# Antibody mutants against the bulb-type lectin domain of At5g35370

Target sequence: TASNLRFVDSSKGAFLLSRNSIFKAGLFSPGGDDSSTGFYFSVVHVDSGSTIWSSNRDSPVSSSGTMNLTPQGISVIEDGKSQIPVWSTPVLASPVKSLRLTDAGNLLLLDHLNVSLWESFD

Starting antibody Fv: VH: QVQLVQSGAEVKKPGASVKVSCKASGYKVTKPLMEWVRQAPRQGLEWMGEIFPLIPLTRLNQKFKDRVTMTRDTSTSTVYMELSSLRSEDTAVYYCARENDFDGIDYWGQGTLVTVSS VL: DIVMTQTPLSLSVTPGQPASISCRSSQSLLHLIYENQLYWYLHKPGQPPQLLIYEASERASGVPDRFSGSGSGTDFTLKISRVEAEDVGVYYCMQHLQSSYTFGGGTKVEIK

Folding the sequences together gives this model.
Amino acid sequence: TASNLRFVDSSKGAFLLSRNSIFKAGLFSPGGDDSSTGFYFSVVHVDSGSTIWSSNRDSPVSSSGTMNLTPQGISVIEDGKSQIPVWSTPVLASPVKSLRLTDAGNLLLLDHLNVSLWESFD
Amino acid sequence: QVQLVQSGAEVKKPGASVKVSCKASGYKVTKPLMEWVRQAPRQGLEWMGEIFPLIPLTRLNQKFKDRVTMTRDTSTSTVYMELSSLRSEDTAVYYCARENDFDGIDYWGQGTLVTVSS
Amino acid sequence: DIVMTQTPLSLSVTPGQPASISCRSSQSLLHLIYENQLYWYLHKPGQPPQLLIYEASERASGVPDRFSGSGSGTDFTLKISRVEAEDVGVYYCMQHLQSSYTFGGGTKVEIK
């Protein structure tokens, strides 16, 4: 089944780490965890802090925001507000089974046969 | 069908450089990592390093760090490995290979023999 | 670097008989998420290396079911239930846990 990633705050929040530990995916703030710039669901190069990819570029969320993974895909939602996502993946060809962050920094949504349904590098 | 086609064999003198090309087809070169592995005569396989598809990052075996440069040209779907300051022990077959997200290193080029002799 | 030690260095096998190759790593290859980061390759004469087994026990696409991998942590085994003439070559284990990926020294398999 699909899994959900949730950030409460970045010091204790969940994130995915690529196998080689070079990239991480989660809700991050470009200025650090206490930044007023808001949070973005993004892939970050761990050593440099550089953002490789970001989902909700125009619509940051607060530290109460969530990234939700369901069979329909990924959505980024501001907690305590309308449940309309600030960003979501497009309609997918089949249900999502898993989320994977590759050693190349590509974020993948996979079906039950491990066929890619959506990729951040697209 | 994934194919990795490498440039032809080269003969070089000590102190020279060699640049081996690896042209990919059957997949987007901008997505997976590309690995370089070599095999010297009568020896096993040795990982040299890898080049990342979307950022200007390489990870190199420390043995080669100062002598290896890896680049890519996405317009031609080609990755390059350049080894400088060649020595006789650099005589080897050099392979490019694709790193698959699930299967590890799954597709290999045909190999490029580089011979270093005076 | 993680040292990968293969035994035996060579095998001479009667066609149809089983073969077993051992690979030992100097450190555990068990990853928190991805399990054992151990891979087996076959390097046939005149061909590039070919992936046989990934993550210690999973057969790569197109690999016959006579090939099986097992083991965990530091001790791993590749088995060929019935060796065929096309299985001749040098077999390598490789670790994919640390950035400087390393191969075992190889095991040459020949037909008697």
């Amino acid at each position: 089944t699909a899994s959900n990633l949730r950030f409460v705050d970045s010091s204790k929040g969940a994130f995915l780490l690529s196998r080689n530990s070079i990239f991480k995916a989660g809700l991050f703030s470009p200025g650090g965890d206490d930044s007023s710039t808001g949070f973005y669901f993004s892939v970050v190069h761990v050593d440099s802090g550089s953002t490789i990819w970001s989902s909700n570029r125009d619509s940051p969320v607060s530290s109460s925001g969530t990234m939700n993974l369901t069979p329909q895909g990924i959505s980024v939602i501001e907690d305590g507000k309308s449940q309309i996502p600030v960003w979501s993946t497009p309609v997918l060809a089949s249900p999502v089974k898993s989320l994977r962050l590759t050693d190349a920094g590509n974020l993948l949504l996979l079906d039950h046969l491990n066929v890619s349904l959506w990729e951040s590098f697209d | 069908q994934v194919q990795l086609v490498q440039s032809g064999a080269e003969v070089k003198k000590p102190g020279a450089s060699v640049k081996v090309s690896c042209k990919a087809s059957g997949y987007k070169v901008t997505k997976p990592l590309m690995e370089w592995v070599r095999q010297a005569p009568r020896q096993g396989l040795e990982w040299m390093g890898e080049i990342f598809p979307l950022i200007p990052l390489t990870r190199l075996n420390q043995k080669f760090k100062d002598r290896v440069t890896m680049t890519r040209d996405t317009s031609t779907s080609t990755v390059y490995m350049e080894l400088s300051s060649l020595r006789s022990e650099d005589t080897a077959v050099y392979y490019c290979a694709r790193e698959n997200d699930f299967d590890g290193i799954d597709y290999w080029g045909q190999g490029t023999l580089v011979t270093v002799s005076s | 670097d993680i040292v990968m030690t293969q035994t035996p260095l060579s095998l001479s096998v009667t066609p149809g008989q089983p073969a077993s190759i051992s690979c030992r790593s100097s450190q555990s290859l068990l990853h928190l998420i991805y399990e054992n980061q151990l891979y087996w390759y076959l390097h046939k004469p005149g061909q590039p290396p070919q992936l046989l087994i990934y993550e210690a026990s999973e057969r790569a696409s197109g690999v016959p079911d006579r090939f099986s991998g097992s083991g965990s942590g530091t001790d791993f085994t590749l088995k060929i239930s019935r060796v065929e003439a096309e299985d001749v070559g040098v077999y390598y284990c490789m670790q994919h846990l640390q950035s400087s990926y390393t191969f075992g020294g190889g095991t040459k398999v020949e037909i008697k």

The target is the bulb-type lectin domain of At5g35370, a receptor-like kinase from Arabidopsis thaliana. The site combines hydrophobic residues (I22, F23, A104, L108, L110, F121) with charged ones (R19, R100, D103, E119).

Antibody residues are marked HC (heavy chain) or LC (light chain) and numbered sequentially along each chain; unmarked residues belong to the target. Every structure and binding effect here is computed, with none measured in a laboratory. Each mutant is compared with the parent sequence, the best design so far.

## HC L to M at position 54, LC H to Q at position 31

Q: HC L54 rests against F121, and LC H31 grazes R19. How do methionine and glutamine compare?

A: Predicted affinity falls, and both mutations are dropped. HC M54 still meets F121 and LC Q31 hydrogen-bonds to the R19 backbone, but HC D101 loses its backbone hydrogen bond to R100, which may contribute.

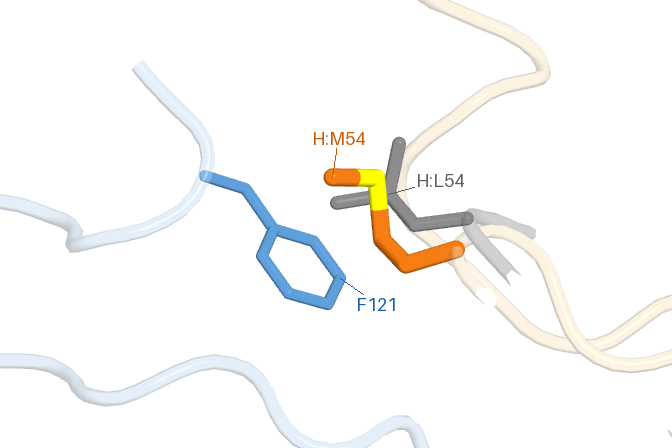
HC L to M at position 54 beside F121, with the old side chain gray, the new one orange and the target blue. Dashes in these pictures mark polar contacts in a single prediction; the text goes by what most predictions agree on, which may be fewer bonds.

## HC K to A at position 31, F to Y at position 102

Q: HC K31 touches F121 and forms salt bridges with E119 and D122; HC F102 contacts R100, L110 and N114. What do alanine and tyrosine do?

A: The calculation disfavors the pair, so the parent sequence stays. The salt bridges vanish, and HC Y102 hydrogen-bonds to the N114 backbone but leaves L110. Either mutation could be responsible.

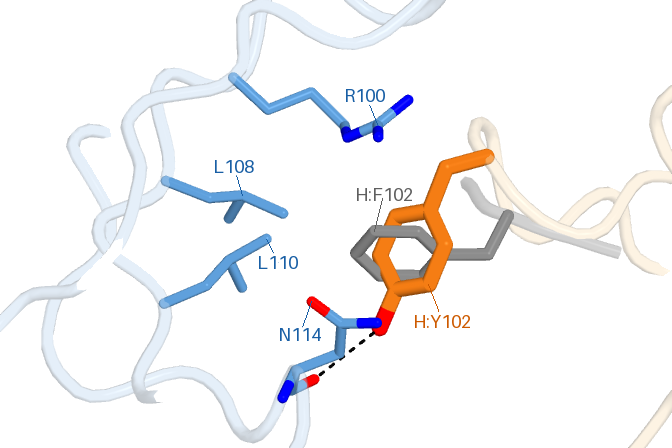
HC F to Y at position 102, with target R100, L108, L110 and N114.

## LC H to T at position 96

Q: LC H96 lies against R19. What happens with the smaller threonine?

A: Predicted binding is essentially unchanged, and histidine stays. LC T96 hydrogen-bonds to R19, perhaps offsetting the lost ring contact.

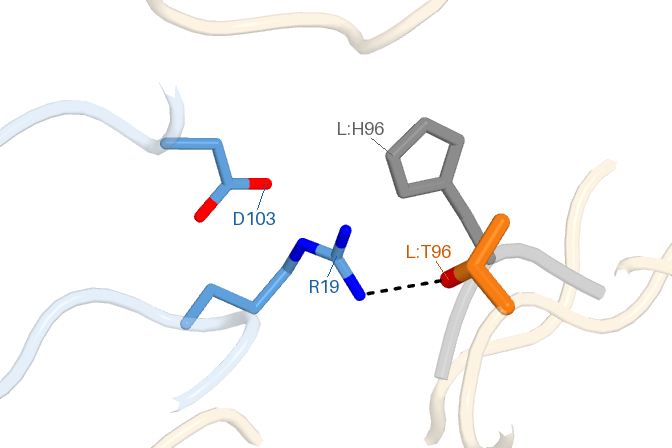
LC H to T at position 96, with target R19 and D103.

## HC F to S at position 52, F to W at position 102; LC Y to E at position 34

Q: HC F52 contacts I22, F23 and A104; HC F102 meets R100, L110 and N114; LC Y34 touches R19 and R100. What if all three change?

A: Predicted affinity falls sharply, and none is kept. HC W102 retains its partners, but HC S52 and LC E34 disengage and the antibody shifts. Losing two aromatic surfaces is a plausible cause.

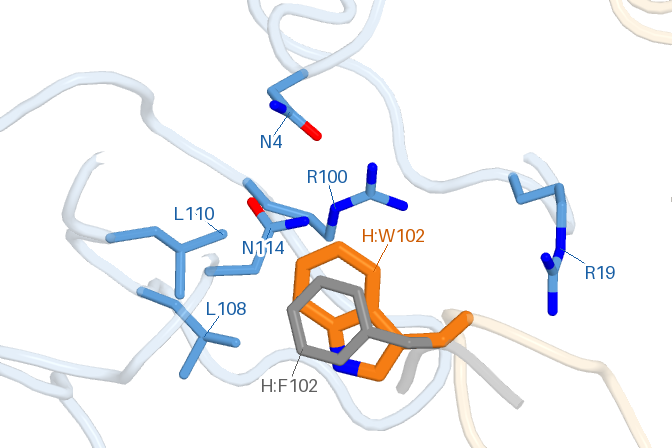
HC F to W at position 102, with target R19, R100, L110 and N114.

## LC H to Y at position 96

Q: How does tyrosine fare where LC H96 meets R19?

A: This mutant is a better predicted binder and becomes the parent sequence. LC Y96 both lies against R19 and makes a backbone hydrogen bond to it. The larger ring probably suits arginine's flat, charged end.

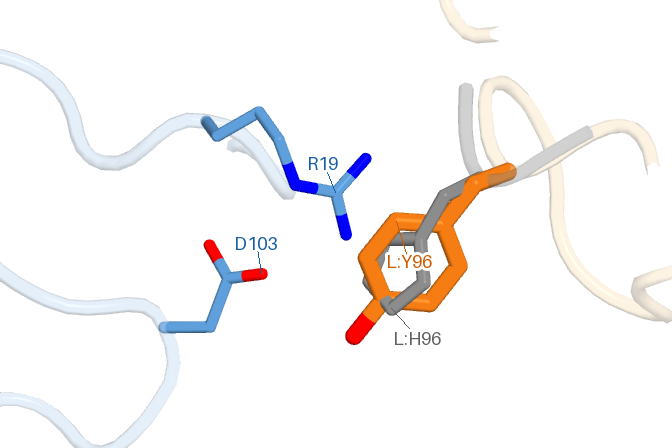
LC H to Y at position 96, with target R19 and D103.

## LC H to E at position 31

Q: LC H31 only brushes R19. What does a negative charge do here?

A: Predicted binding is reduced, so histidine remains. LC E31 hydrogen-bonds to N4 instead of pairing with R19. The antibody shifts, separating HC I55 from F23 and HC K31 from F121, which may explain the cost.

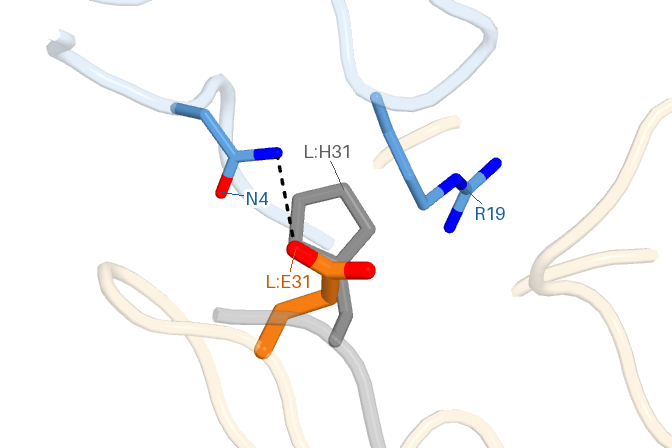
LC H to E at position 31, with target N4 and R19.

## HC P to A at position 53, D to H at position 101

Q: HC P53 touches A104 and F121. HC D101 meets T102 and L108, with a backbone hydrogen bond to R100. What follows from replacing both?

A: Predicted binding is about the same, and neither mutation is kept. HC A53 loses contact, while HC H101 settles against L108, L110 and S116. Gains and losses may cancel.

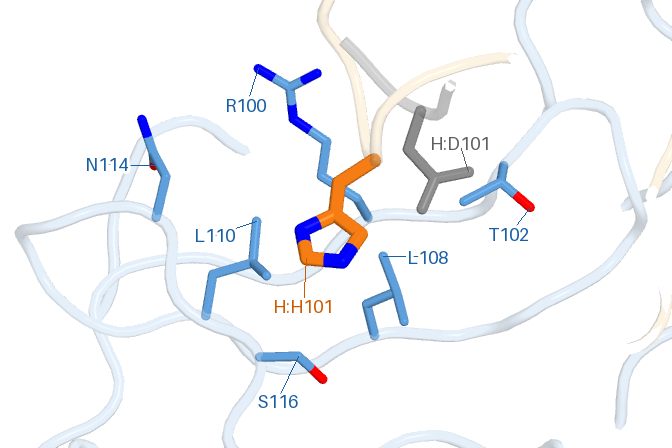
HC D to H at position 101, with target R100, T102, L108, L110 and S116.

## HC P to F at position 53, T to S at position 58

Q: HC P53 sits on A104 and F121, while HC T58 has no lasting contact. How do phenylalanine and serine fare?

A: The mutant is a poorer predicted binder and is set aside. Neither new residue engages the target, and LC Q37 releases R19, suggesting an indirect effect on the fit.

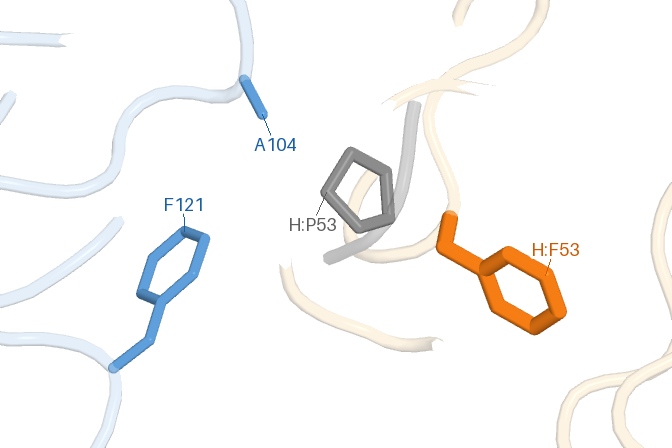
HC P to F at position 53, with target A104 and F121.

## HC F to L at position 102

Q: HC F102 spans R100, L110 and N114. What if leucine replaces it?

A: Predicted affinity holds roughly level, and phenylalanine stays. HC L102 keeps only R100, so a ring appears dispensable. HC K31 also loses its salt bridges, perhaps offset by HC T30 reaching E119 and F121.

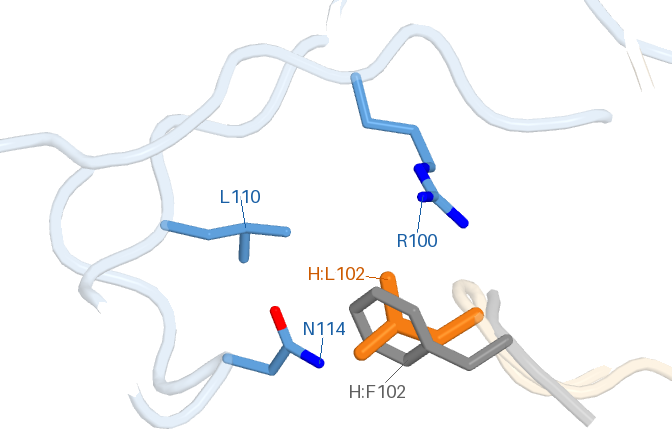
HC F to L at position 102, with target R100, L110 and N114.

## HC P to Y at position 32, L to V at position 33

Q: HC P32 skims A104, and HC L33 contacts target D103 and A104. What comes of changing these neighbors?

A: Predicted affinity rises, and both mutations join the parent sequence. HC Y32 still only skims A104, and HC V33 keeps just A104. These local contacts do not explain the gain, though elsewhere HC L57 reaches I22 and LC Y34 reaches S18.

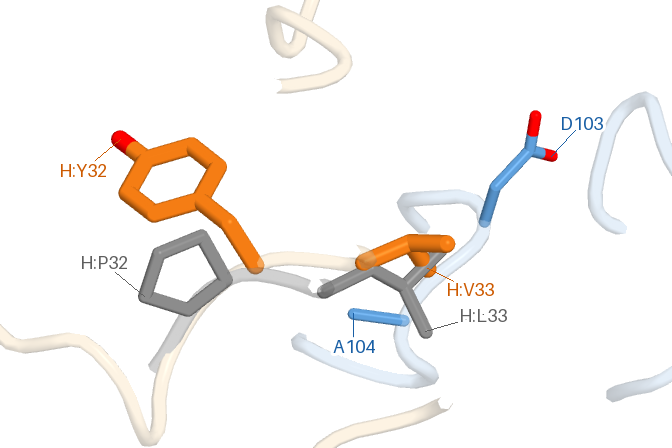
HC P to Y at position 32 and L to V at position 33, with target D103 and A104.

## HC L to H at position 54, LC Y to D at position 96

Q: HC L54 leans on F121, and LC Y96 on R19. How do more polar residues compare?

A: The calculation disfavors them, and both are dropped. HC H54 keeps F121. LC D96 forms a salt bridge with R19 but sits near target D103, where repulsion may undercut it.

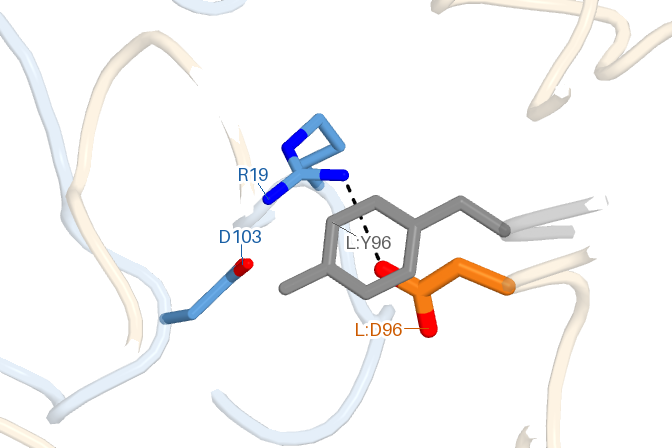
LC Y to D at position 96, with target R19 and D103.

## HC F to I at position 52; LC Q to L at position 37, Y to N at position 96

Q: HC F52 covers I22 and F23, while LC Q37 and LC Y96 touch and hydrogen-bond to R19. What do these three mutations do?

A: Predicted binding is about unchanged, so the parent sequence stands. All three new residues keep those partners, which may explain the tie, although LC L37 lacks the hydrogen bond.

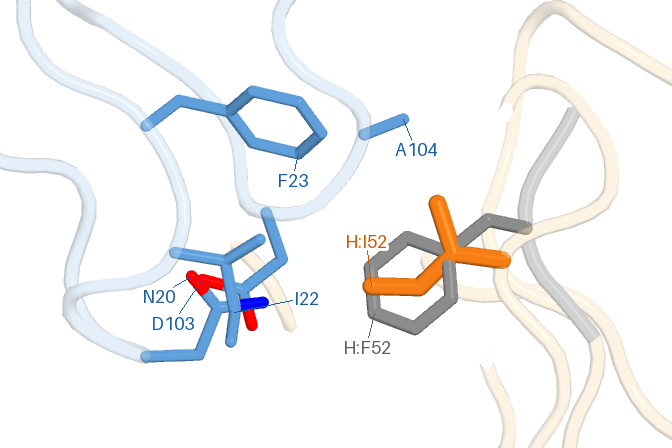
HC F to I at position 52, with target I22, F23 and A104.

## HC F to I at position 52; LC Q to L at position 37, S to L at position 99

Q: HC F52 meets I22 and F23, LC Q37 meets R19, and LC S99 has no stable contact. What if these change while LC Y96 remains?

A: Predicted binding is improved, and all three mutations are carried forward. HC I52 and LC L37 keep their partners, while LC L99 makes no lasting contact. R100 gains a salt bridge from HC D103 and a backbone hydrogen bond from HC F102, which may help. The difference from the previous mutant could reflect LC Y96, LC L99 or both.

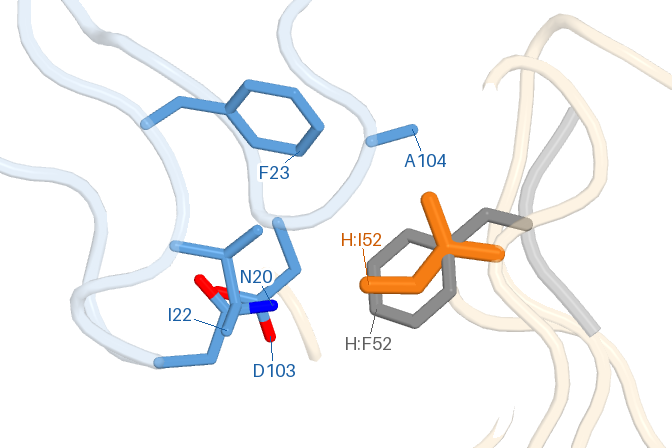
HC F to I at position 52, with target N20, I22, F23 and A104.

## HC E to G at position 99, D to R at position 103; LC Y to D at position 96

Q: HC E99 and HC D103 lie close to the like-charged target D103. HC D103 also pairs with R100, and LC Y96 holds R19. What does rearranging the charges do?

A: Predicted affinity falls, and the mutant is dropped. HC G99 loses contact, HC R103 hydrogen-bonds to S116 and the N114 backbone, and LC D96 forms a salt bridge with R19. Losing the R100 pairing and the tyrosine may outweigh any relief from repulsion.

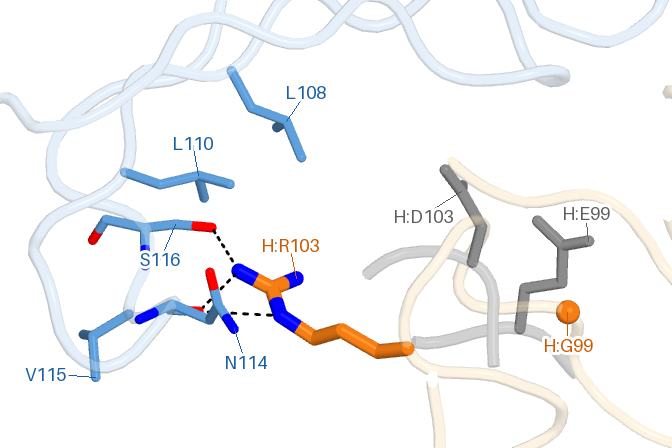
HC E to G at position 99 and D to R at position 103 near target N114 and S116, with the old binder overlaid on the new pose.

## HC K to A at position 31, F to D at position 102

Q: HC K31 engages E119 and F121, and HC F102 contacts R100, L110 and N114. How do alanine and aspartate compare?

A: This is a far poorer predicted binder, and the parent sequence stays. Both new residues make only glancing contacts, and R100 loses its bonds to HC D101 and HC D103. A charge probably suits this partly hydrophobic spot poorly, though neither mutation is tested alone.

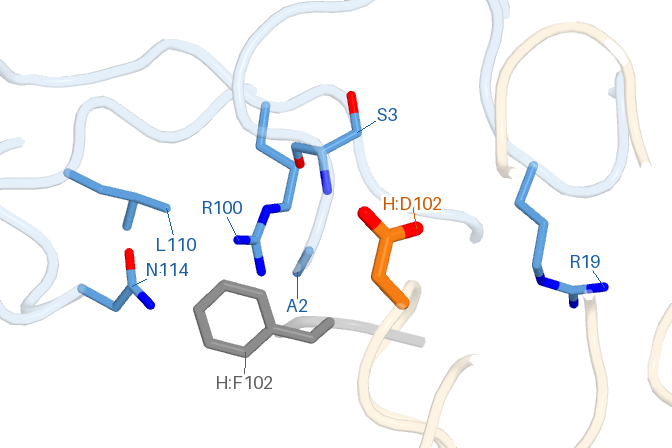
HC F to D at position 102, with target R19, R100, L110 and N114.

## The best design and what the target wants

The best design is a far better predicted binder than the start, with a confidently modelled interface. Its HC carries P to Y at position 32, L to V at position 33 and F to I at position 52. Its LC carries Q to L at position 37, H to Y at position 96 and S to L at position 99.

Final sequence: VH: QVQLVQSGAEVKKPGASVKVSCKASGYKVTKYVMEWVRQAPRQGLEWMGEIIPLIPLTRLNQKFKDRVTMTRDTSTSTVYMELSSLRSEDTAVYYCARENDFDGIDYWGQGTLVTVSS VL: DIVMTQTPLSLSVTPGQPASISCRSSQSLLHLIYENLLYWYLHKPGQPPQLLIYEASERASGVPDRFSGSGSGTDFTLKISRVEAEDVGVYYCMQYLQLSYTFGGGTKVEIK

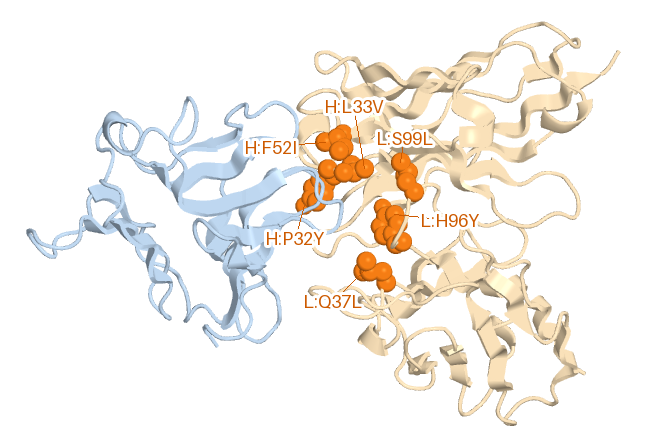
The final complex, with the target pale blue, the binder pale orange and side chains that differ from the start as orange spheres.

The predictions favor surrounding the target's arginines. R19 is held by LC Y34, LC L37, LC Y96 and LC Y101, and tyrosine at LC position 96 is the only gain traced to a single mutation. R100 takes salt bridges from HC D103 and LC E55, backbone hydrogen bonds from the HC loop, and a hydrophobic side chain, phenylalanine or leucine, at HC position 102.

They also favor nonpolar cover from HC positions 52 and 55 over I22 and F23, HC position 54 over F121, and HC position 33 over A104. HC K31 pairs with E119, though that bridge appears replaceable.

The calculation disfavors glutamate at LC position 31. Judging only from combined mutations, it also argues against acids at LC positions 34 and 96 or HC position 102, alanine at HC position 31, serine at HC position 52 and phenylalanine at HC position 53. A nearby target arginine is not reason enough to trade a ring for a negative charge.